The binder covered a largely helical face of a STAS domain-containing protein from Thiomicrospira, a surface where hydrophobic side chains lay among polar and charged ones. Two helices of the 89-residue minibinder rested against it, the first contributing positions 5 to 23 and the second positions 33 to 47.

Target sequence: MSSQVTLPENLTIHHINDHFAELKQSILSENENLVFDAGQIDSIDTSGLQMLLALVENLKSREVSFNWQNVNSTLKDNALNIGLVSQLQLQ

Starting binder sequence: SEEEEDKELLKAVSKVLEIFAERAKKGKAKKENVLQFLYFFRDFAEDFVSDDIKDDKDELDEMIDKSEKYSNKEILEKMQEIISKLINQ

Predicted starting complex, target first:
Amino acid sequence: MSSQVTLPENLTIHHINDHFAELKQSILSENENLVFDAGQIDSIDTSGLQMLLALVENLKSREVSFNWQNVNSTLKDNALNIGLVSQLQLQ
Amino acid sequence: SEEEEDKELLKAVSKVLEIFAERAKKGKAKKENVLQFLYFFRDFAEDFVSDDIKDDKDELDEMIDKSEKYSNKEILEKMQEIISKLINQ
Repeated sequence: MSSQVTLPENLTIHHINDHFAELKQSILSENENLVFDAGQIDSIDTSGLQMLLALVENLKSREVSFNWQNVNSTLKDNALNIGLVSQLQLQ
Repeated sequence: SEEEEDKELLKAVSKVLEIFAERAKKGKAKKENVLQFLYFFRDFAEDFVSDDIKDDKDELDEMIDKSEKYSNKEILEKMQEIISKLINQ
């Protein structure tokens, strides 16, 4: 069984602390598998990518497997620009 | 437990700091990206504040206020020092 976490439309510094509070609760309860749904992401900046990396590193440290669905160019291009594609496991 | 979850989250943030600290040593960390993380980190660390880190938090506030006085490496290293204390308390 896997849980899906839908990422919000705006992962930017103006919203990131509120999003982090909500998203960390969603992932901290998961012990097995998690799917990040990136299909709604419309904007993302450096703070958003750093937040995603903190969430991913938490999952890795707890040996919770995860994968991405609906990765769009907004997420992928910004992850490339900051050099985080490998660490976030985006393809 | 909540305490174990907090420790795992702190360790995750520490790993993110290691990534960007390594980039700063190579001259590849943009100041604006480090400052965005510093704002996030200060708010994040507020949930874990104790008497042991009060002076460290004041130093973060100074780095935010006078960020041009500090290198990316100095800012990242200070955050790494604080997160290490938070993990070990």

All structures and binding effects described here were predicted by computation, and none was measured. Each round made one or more swaps in the reference, meaning the best design up to that point, which at first was the starting binder.

## Round 1: Both helices

The binder with K15W, F20H, N33D and D47S was a far weaker predicted hit than the reference. In the reference, binder K15 lay against target E57, binder F20 against target Q50 and I82, and binder N33 hydrogen-bonded to target T46 and Q50. Binder D47 formed a salt bridge with target K24. The variant could not be placed reliably, so no single swap could be blamed.

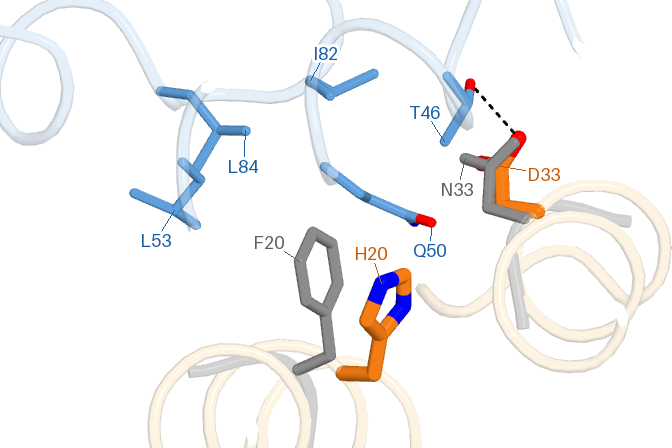
N33D and F20H near target T46, Q50 and I82, with old side chains in gray, new ones in orange and target residues in blue. Here and below, any dashes link polar atoms that lie close in one sampled model; the text counts only contacts that most of the models share.

## Round 2: Position 8

With E8N, predicted affinity held about steady, and the reference stayed. Binder E8 had hydrogen-bonded to target S61, whereas the shorter asparagine only grazed target N58 and R62. That hydrogen bond therefore seemed to contribute little by itself.

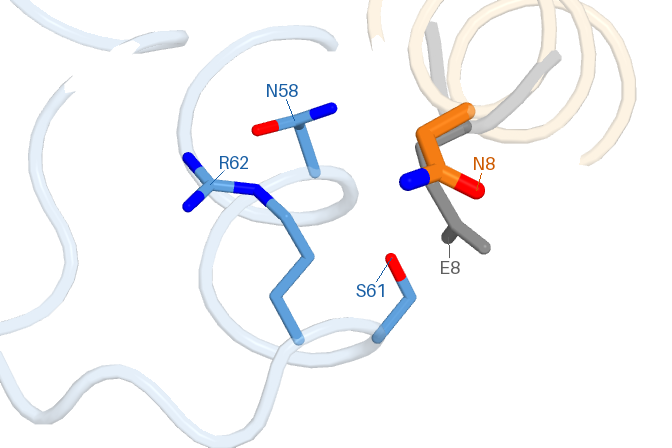
E8N beside target N58, S61 and R62.

## Round 3: Positions 19 and 40

Given I19R and F40T, the variant was expected to fall far short of the reference. Binder I19 had touched target Q87, and binder F40 had rested on target F20. No dependable complex emerged. Trading an aromatic ring for a small polar group may have cost hydrophobic contact, but the new arginine could also have been responsible.

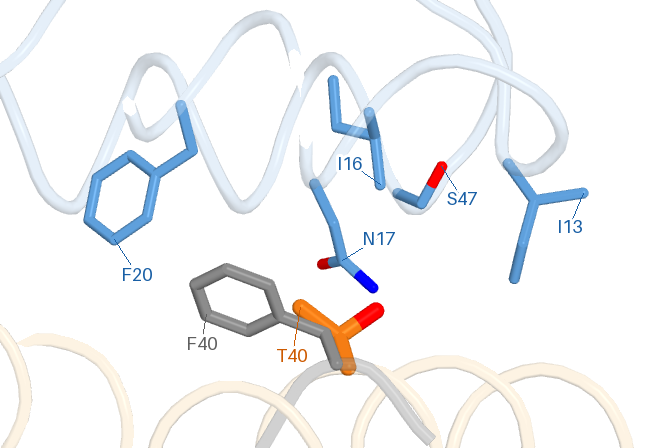
F40T near target I16, N17 and F20, with the variant laid onto the earlier design's pose.

## Round 4: Position 9

L9A made a far weaker predicted hit. Binder L9 had nestled against target F20 and the side chain of target K24, and with alanine there the binding arrangement became uncertain. Since this swap came alone, the leucine evidently mattered. Its bulk may have filled space at the interface or supported the binder's own helices.

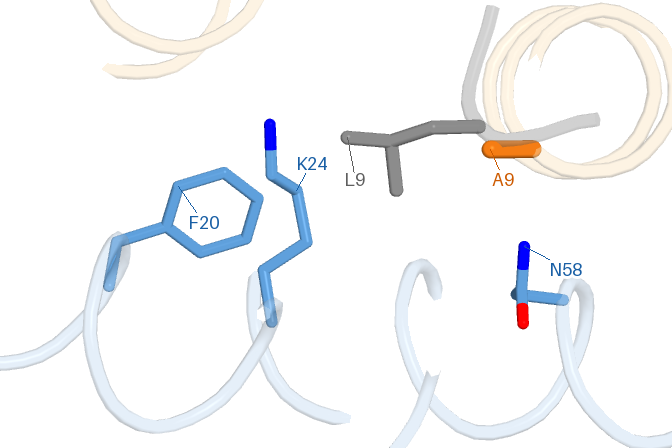
L9A beside target F20, K24 and N58.

## Round 5: Positions 15 and 43

When K15E and D43Y were introduced, predicted affinity fell sharply. Binder K15 had lain along target E57, and binder D43 had hydrogen-bonded to target N17. A glutamate facing E57 would invite repulsion, and a tyrosine might crowd N17. Both explanations remained conjecture, because the variant had no trustworthy placement.

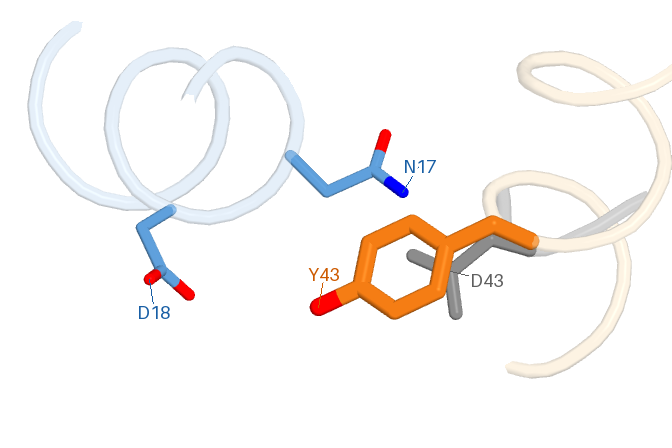
D43Y near target N17 and D18, with the variant laid onto the earlier design's pose.

## Round 6: Positions 5, 19, 37 and 43

Given E5K, I19M, F37L and D43N, the variant was expected to surpass the reference, and all four swaps were carried forward. Binder K5 kept the contact with target L28 and added a hydrogen bond to its backbone. Binder M19 reached target L53 and E57, where isoleucine had touched target Q87.

On the second helix, binder L37 still lay against target Q50 and gained a backbone hydrogen bond with it. Binder N43 preserved the bond to target N17, and binder F40 picked up target M51. The side chains may have fitted more closely overall, though the credit belonged to the group.

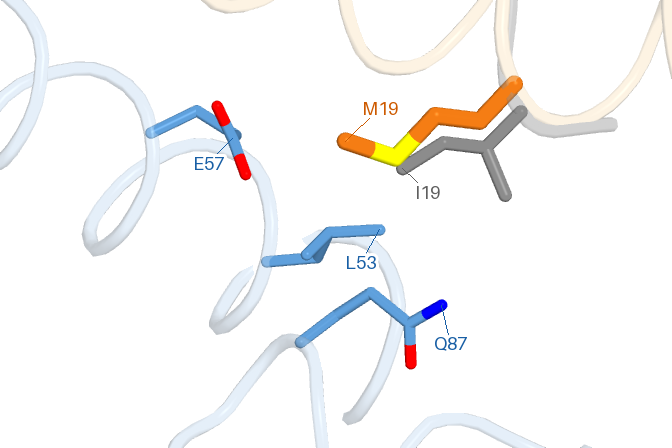
I19M beside target L53, E57 and Q87.

## Round 7: Positions 15, 20, 23 and 36

The binder with K15Q, F20N, R23F and Q36R was a much weaker predicted hit and could not be positioned with confidence. Binder R23 had hydrogen-bonded to the backbone of target I82 and G83, which a phenylalanine side chain cannot do. Binder Q36 had bonded to the backbone of target T46 and S47. The swaps also removed the lysine by target E57 and the ring by target I82, leaving several possible causes.

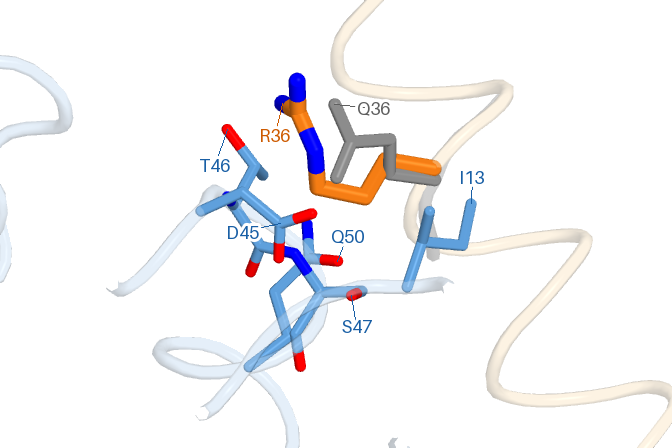
Q36R near target D45, T46 and S47, with the variant laid onto the earlier design's pose.

## Round 8: Positions 8, 9, 39 and 47

With E8Q, L9D, Y39K and D47P, predicted affinity dropped steeply, and no reliable complex was found. Binder E8 had bonded to target S61, and binder Y39 had covered target I13. Aspartate at binder position 9 put a charge where leucine had met target F20. Proline at binder position 47 removed the partner of target K24 and may have disturbed the helix.

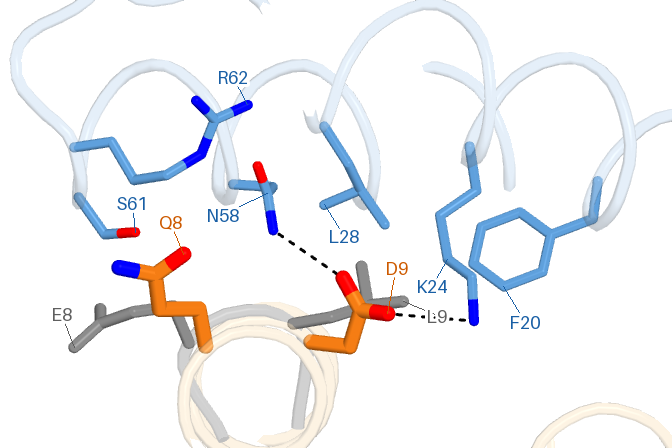
L9D and E8Q near target F20, K24, S61 and R62.

## Round 9: Positions 33 and 36

Given N33H and Q36H, the variant was expected to outdo the reference, and it became the new one. Binder H33 gave up asparagine's hydrogen bond to target T46, but stayed against target T46 and I82 and kept the backbone bond with target Q50. Binder H36 touched target I13 and T46 and hydrogen-bonded to target S47, where glutamine had bonded to the backbone of T46 and S47.

Histidine offers both a flat ring and polar nitrogens, which plausibly suited this mixed patch. Neither swap was tested alone.

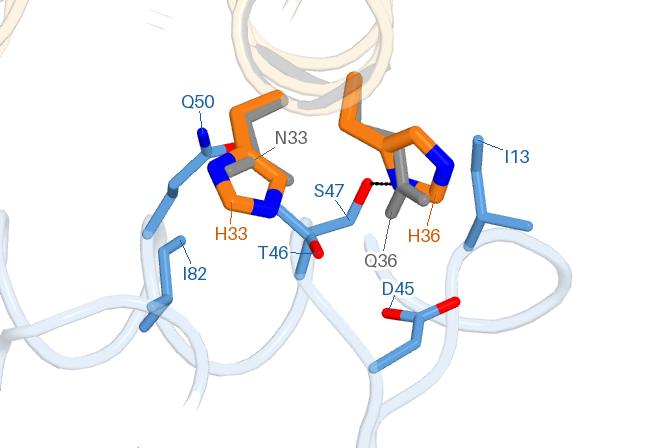
Q36H and N33H among target I13, T46, S47, Q50 and I82.

## Round 10: Position 20

F20Q gave a far weaker predicted hit. The binder's phenylalanine had pressed against target Q50 and I82, but glutamine only brushed Q50. Hydrogen bonds also vanished from binder R23 to target G83, binder H33 to target Q50, and binder N43 to target N17. The spread of these losses suggested that the ring helped seat both helices.

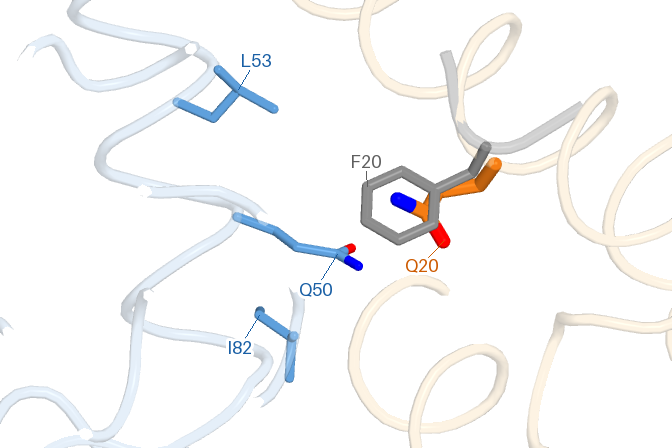
F20Q beside target Q50, L53 and I82.

## Round 11: Position 43

With N43A, predicted affinity was essentially unchanged, so the reference kept asparagine. Alanine still touched target N17 but could not hydrogen-bond to it. Meanwhile, binder H36 gained contact with target D45 and a backbone bond with target S47. Either the bond to N17 was dispensable or these small gains offset it.

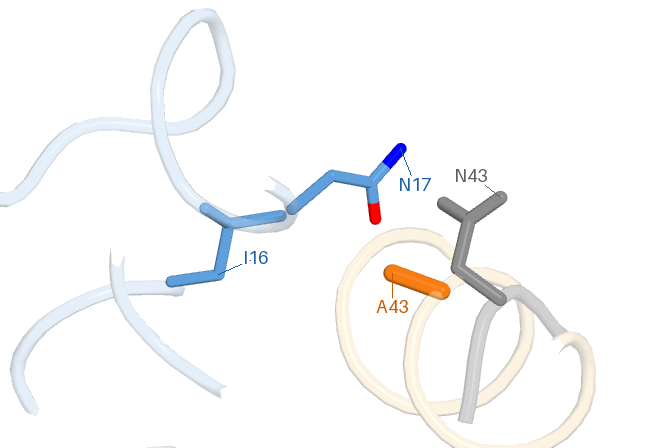
N43A beside target I16 and N17.

## Round 12: Positions 9, 16, 43 and 47

Given L9V, V16M, N43Y and D47E, the variant was expected to fall well below the reference, and its placement was unresolved. Binder V16 had sat against target L53 and A54, where methionine may have been too long. The other swaps shortened the side chain facing target F20 and enlarged those facing target N17 and K24. Even chemically similar replacements can spoil a fit, though their separate effects were unknown.

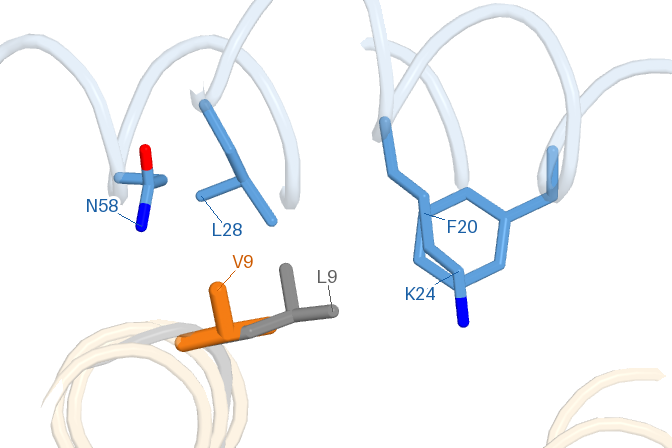
L9V near target F20, K24 and L28, with the variant laid onto the earlier design's pose.

## Round 13: Positions 13, 20, 40 and 44

The binder with V13T, F20Y, F40M and F44D was a far weaker predicted hit, with no dependable arrangement on the target. Binder V13 had only skimmed target A54, but binder F20 had met target Q50 and I82. Binder F40 and F44 had both rested on target F20, with F40 also reaching target M51. Removing those two rings and adding a charge probably disrupted this hydrophobic cluster, although the new hydroxyls may have contributed.

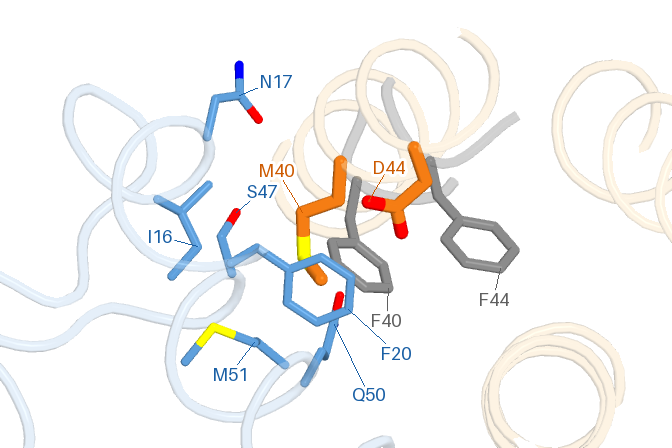
F40M and F44D near target I16, F20 and M51.

## Round 14: Positions 20 and 40

With F20N and F40Y, predicted affinity fell a long way, and the complex was again uncertain. Asparagine removed the binder's ring from target Q50 and I82, much as glutamine had in round 10. That could have been enough, so the round said little about a tyrosine beside target F20 and M51.

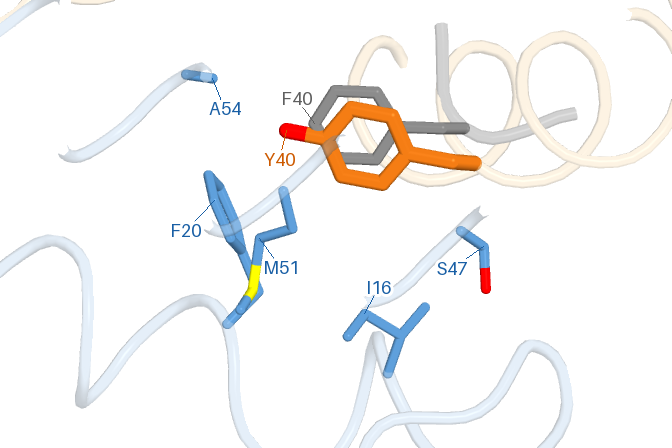
F40Y beside target I16, F20, M51 and A54.

## Round 15: Position 37

Given L37A, the variant was expected to fall far short of the reference. Alanine retained the backbone hydrogen bond with target Q50 but lost leucine's side-chain contact there. Binder H36 gained target D45, while binder E8 and N43 lost their bonds to target S61 and N17. Those bonds had seemed expendable in rounds 2 and 11, making the missing bulk at Q50 the likelier cause.

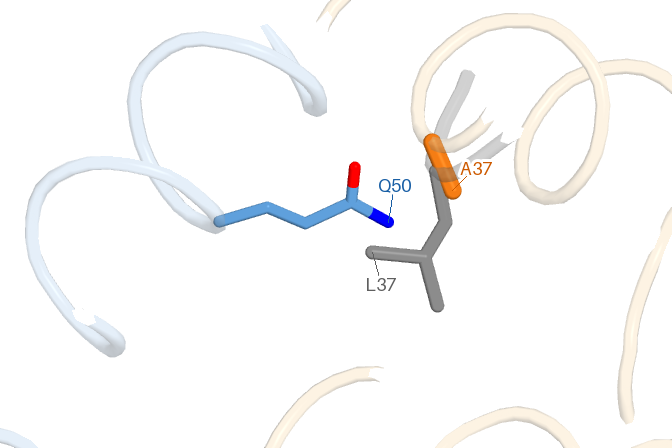
L37A beside target Q50.

## Round 16: Position 5

The binder with K5R was a comparable predicted hit, and lysine was retained. Both side chains lay against target L28, presumably through their long aliphatic stems. Binder L9 lost contact with target K24 at no evident cost, so that contact alone was unlikely to explain the value of leucine.

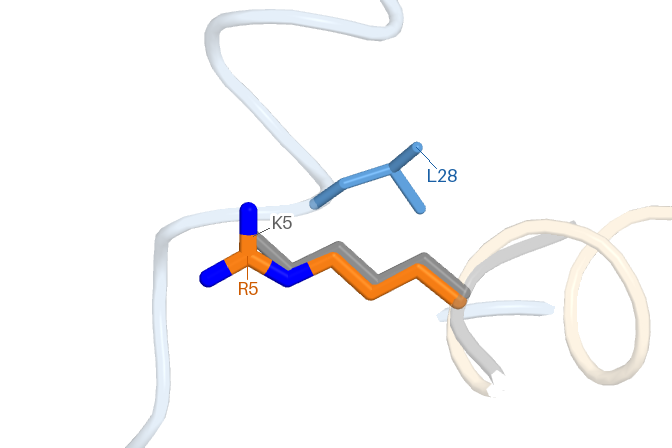
K5R beside target L28.

## Round 17: Position 8

With E8H, predicted affinity rose, and the swap joined the reference. Binder H8 kept glutamate's hydrogen bond to target S61 and also lay against target R62. Since asparagine had merely grazed R62 without benefit, the ring's fuller contact was a plausible source of the gain. Binder L9 slipped away from target F20, hinting that its role was partly structural.

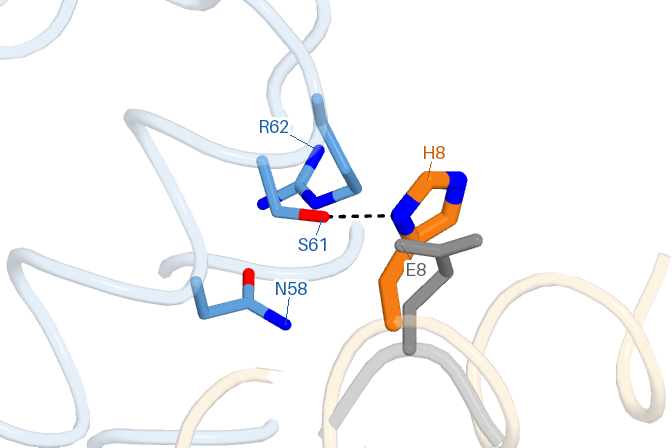
E8H beside target N58, S61 and R62.

## Round 18: Positions 8 and 37

Given H8K and L37F, the variant was expected to bind less well than the reference. Binder K8 still touched target R62, now with a like charge, but lost the bond to target S61. Binder F37 kept the contacts with target Q50.

Binder K5 and F40 lost target L28 and A54, respectively, while binder L9 and H36 gained target F20 and D45. Each swap removed a residue introduced in a favorable round, so either could have contributed.

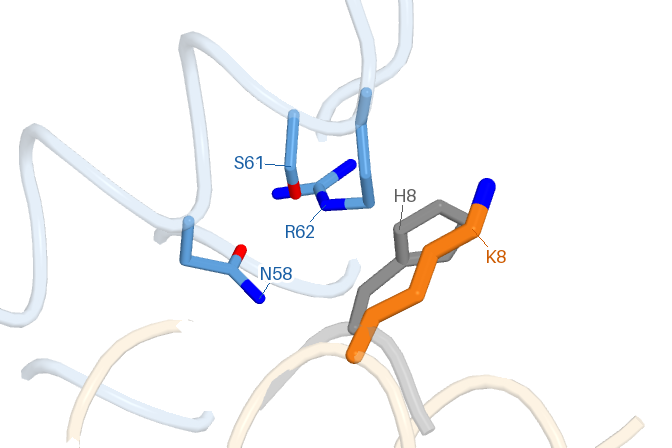
H8K beside target N58, S61 and R62.

## Round 19: Positions 5, 20, 36 and 37

The binder with K5E, F20L, H36E and L37W was a far weaker predicted hit. Binder E5 still met target L28, but binder L20 lost target I82 and scarcely reached target Q50. Binder E36 left target I13 and, despite bonding to the backbone of target T46, placed a negative charge near target D45. Binder W37 touched Q50 without the backbone bond.

Binder R23 lost its bond to target G83, and binder H33 lost target Q50 and I82. New contacts from H33 to target T46 and from binder F40 to target I16 and N17 apparently did not compensate.

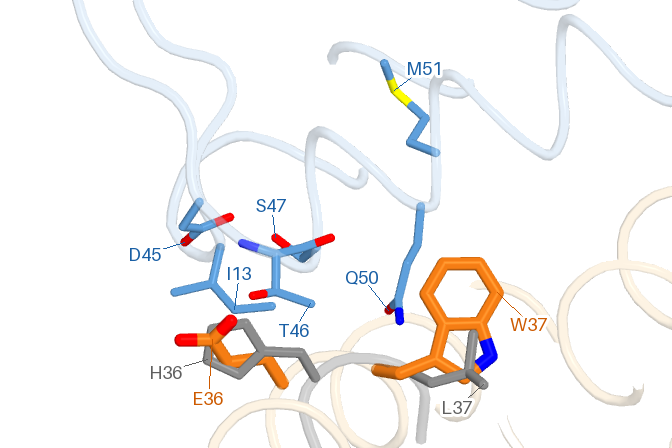
H36E and L37W near target I13, D45, T46 and Q50.

## What the target wanted

The best design came from round 17 and carried E5K, E8H, I19M, N33H, Q36H, F37L and D43N. It was predicted to bind far better than the starting binder, with a confidently modelled interface.

Final binder sequence: SEEEKDKHLLKAVSKVLEMFAERAKKGKAKKEHVLHLLYFFRNFAEDFVSDDIKDDKDELDEMIDKSEKYSNKEILEKMQEIISKLINQ

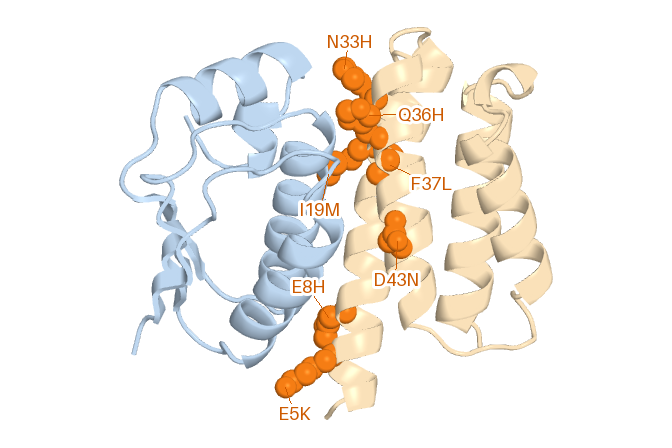
The final complex, with the target in pale blue, the binder in pale orange and side chains that differ from the start as orange spheres.

The predictions favored a hydrophobic center. Single swaps gave the clearest support to binder F20 against target Q50 and I82, binder L37 against target Q50, and binder L9, whose role may have been indirect. Binder F40 and F44 on target F20, and binder V16 and M19 on target L53, completed this center, though they were changed only in groups.

Around it, the predictions favored histidine at binder position 8, beside target S61 and R62, and the histidine pair at binder positions 33 and 36, around target T46. Binder K15 by target E57, binder R23 by the backbone of target I82 and G83, and binder D47 opposite target K24 all stayed, without individual tests. Binder position 5 accepted lysine or arginine, and position 43 asparagine or alanine.

The predictions argued against shrinking binder L9 or L37, and against replacing binder F20, since every variant that did so fared much worse. With less certainty, they also discouraged large aromatics at binder positions 37 and 43, charges in the hydrophobic center, and acidic side chains facing target D45 or E57.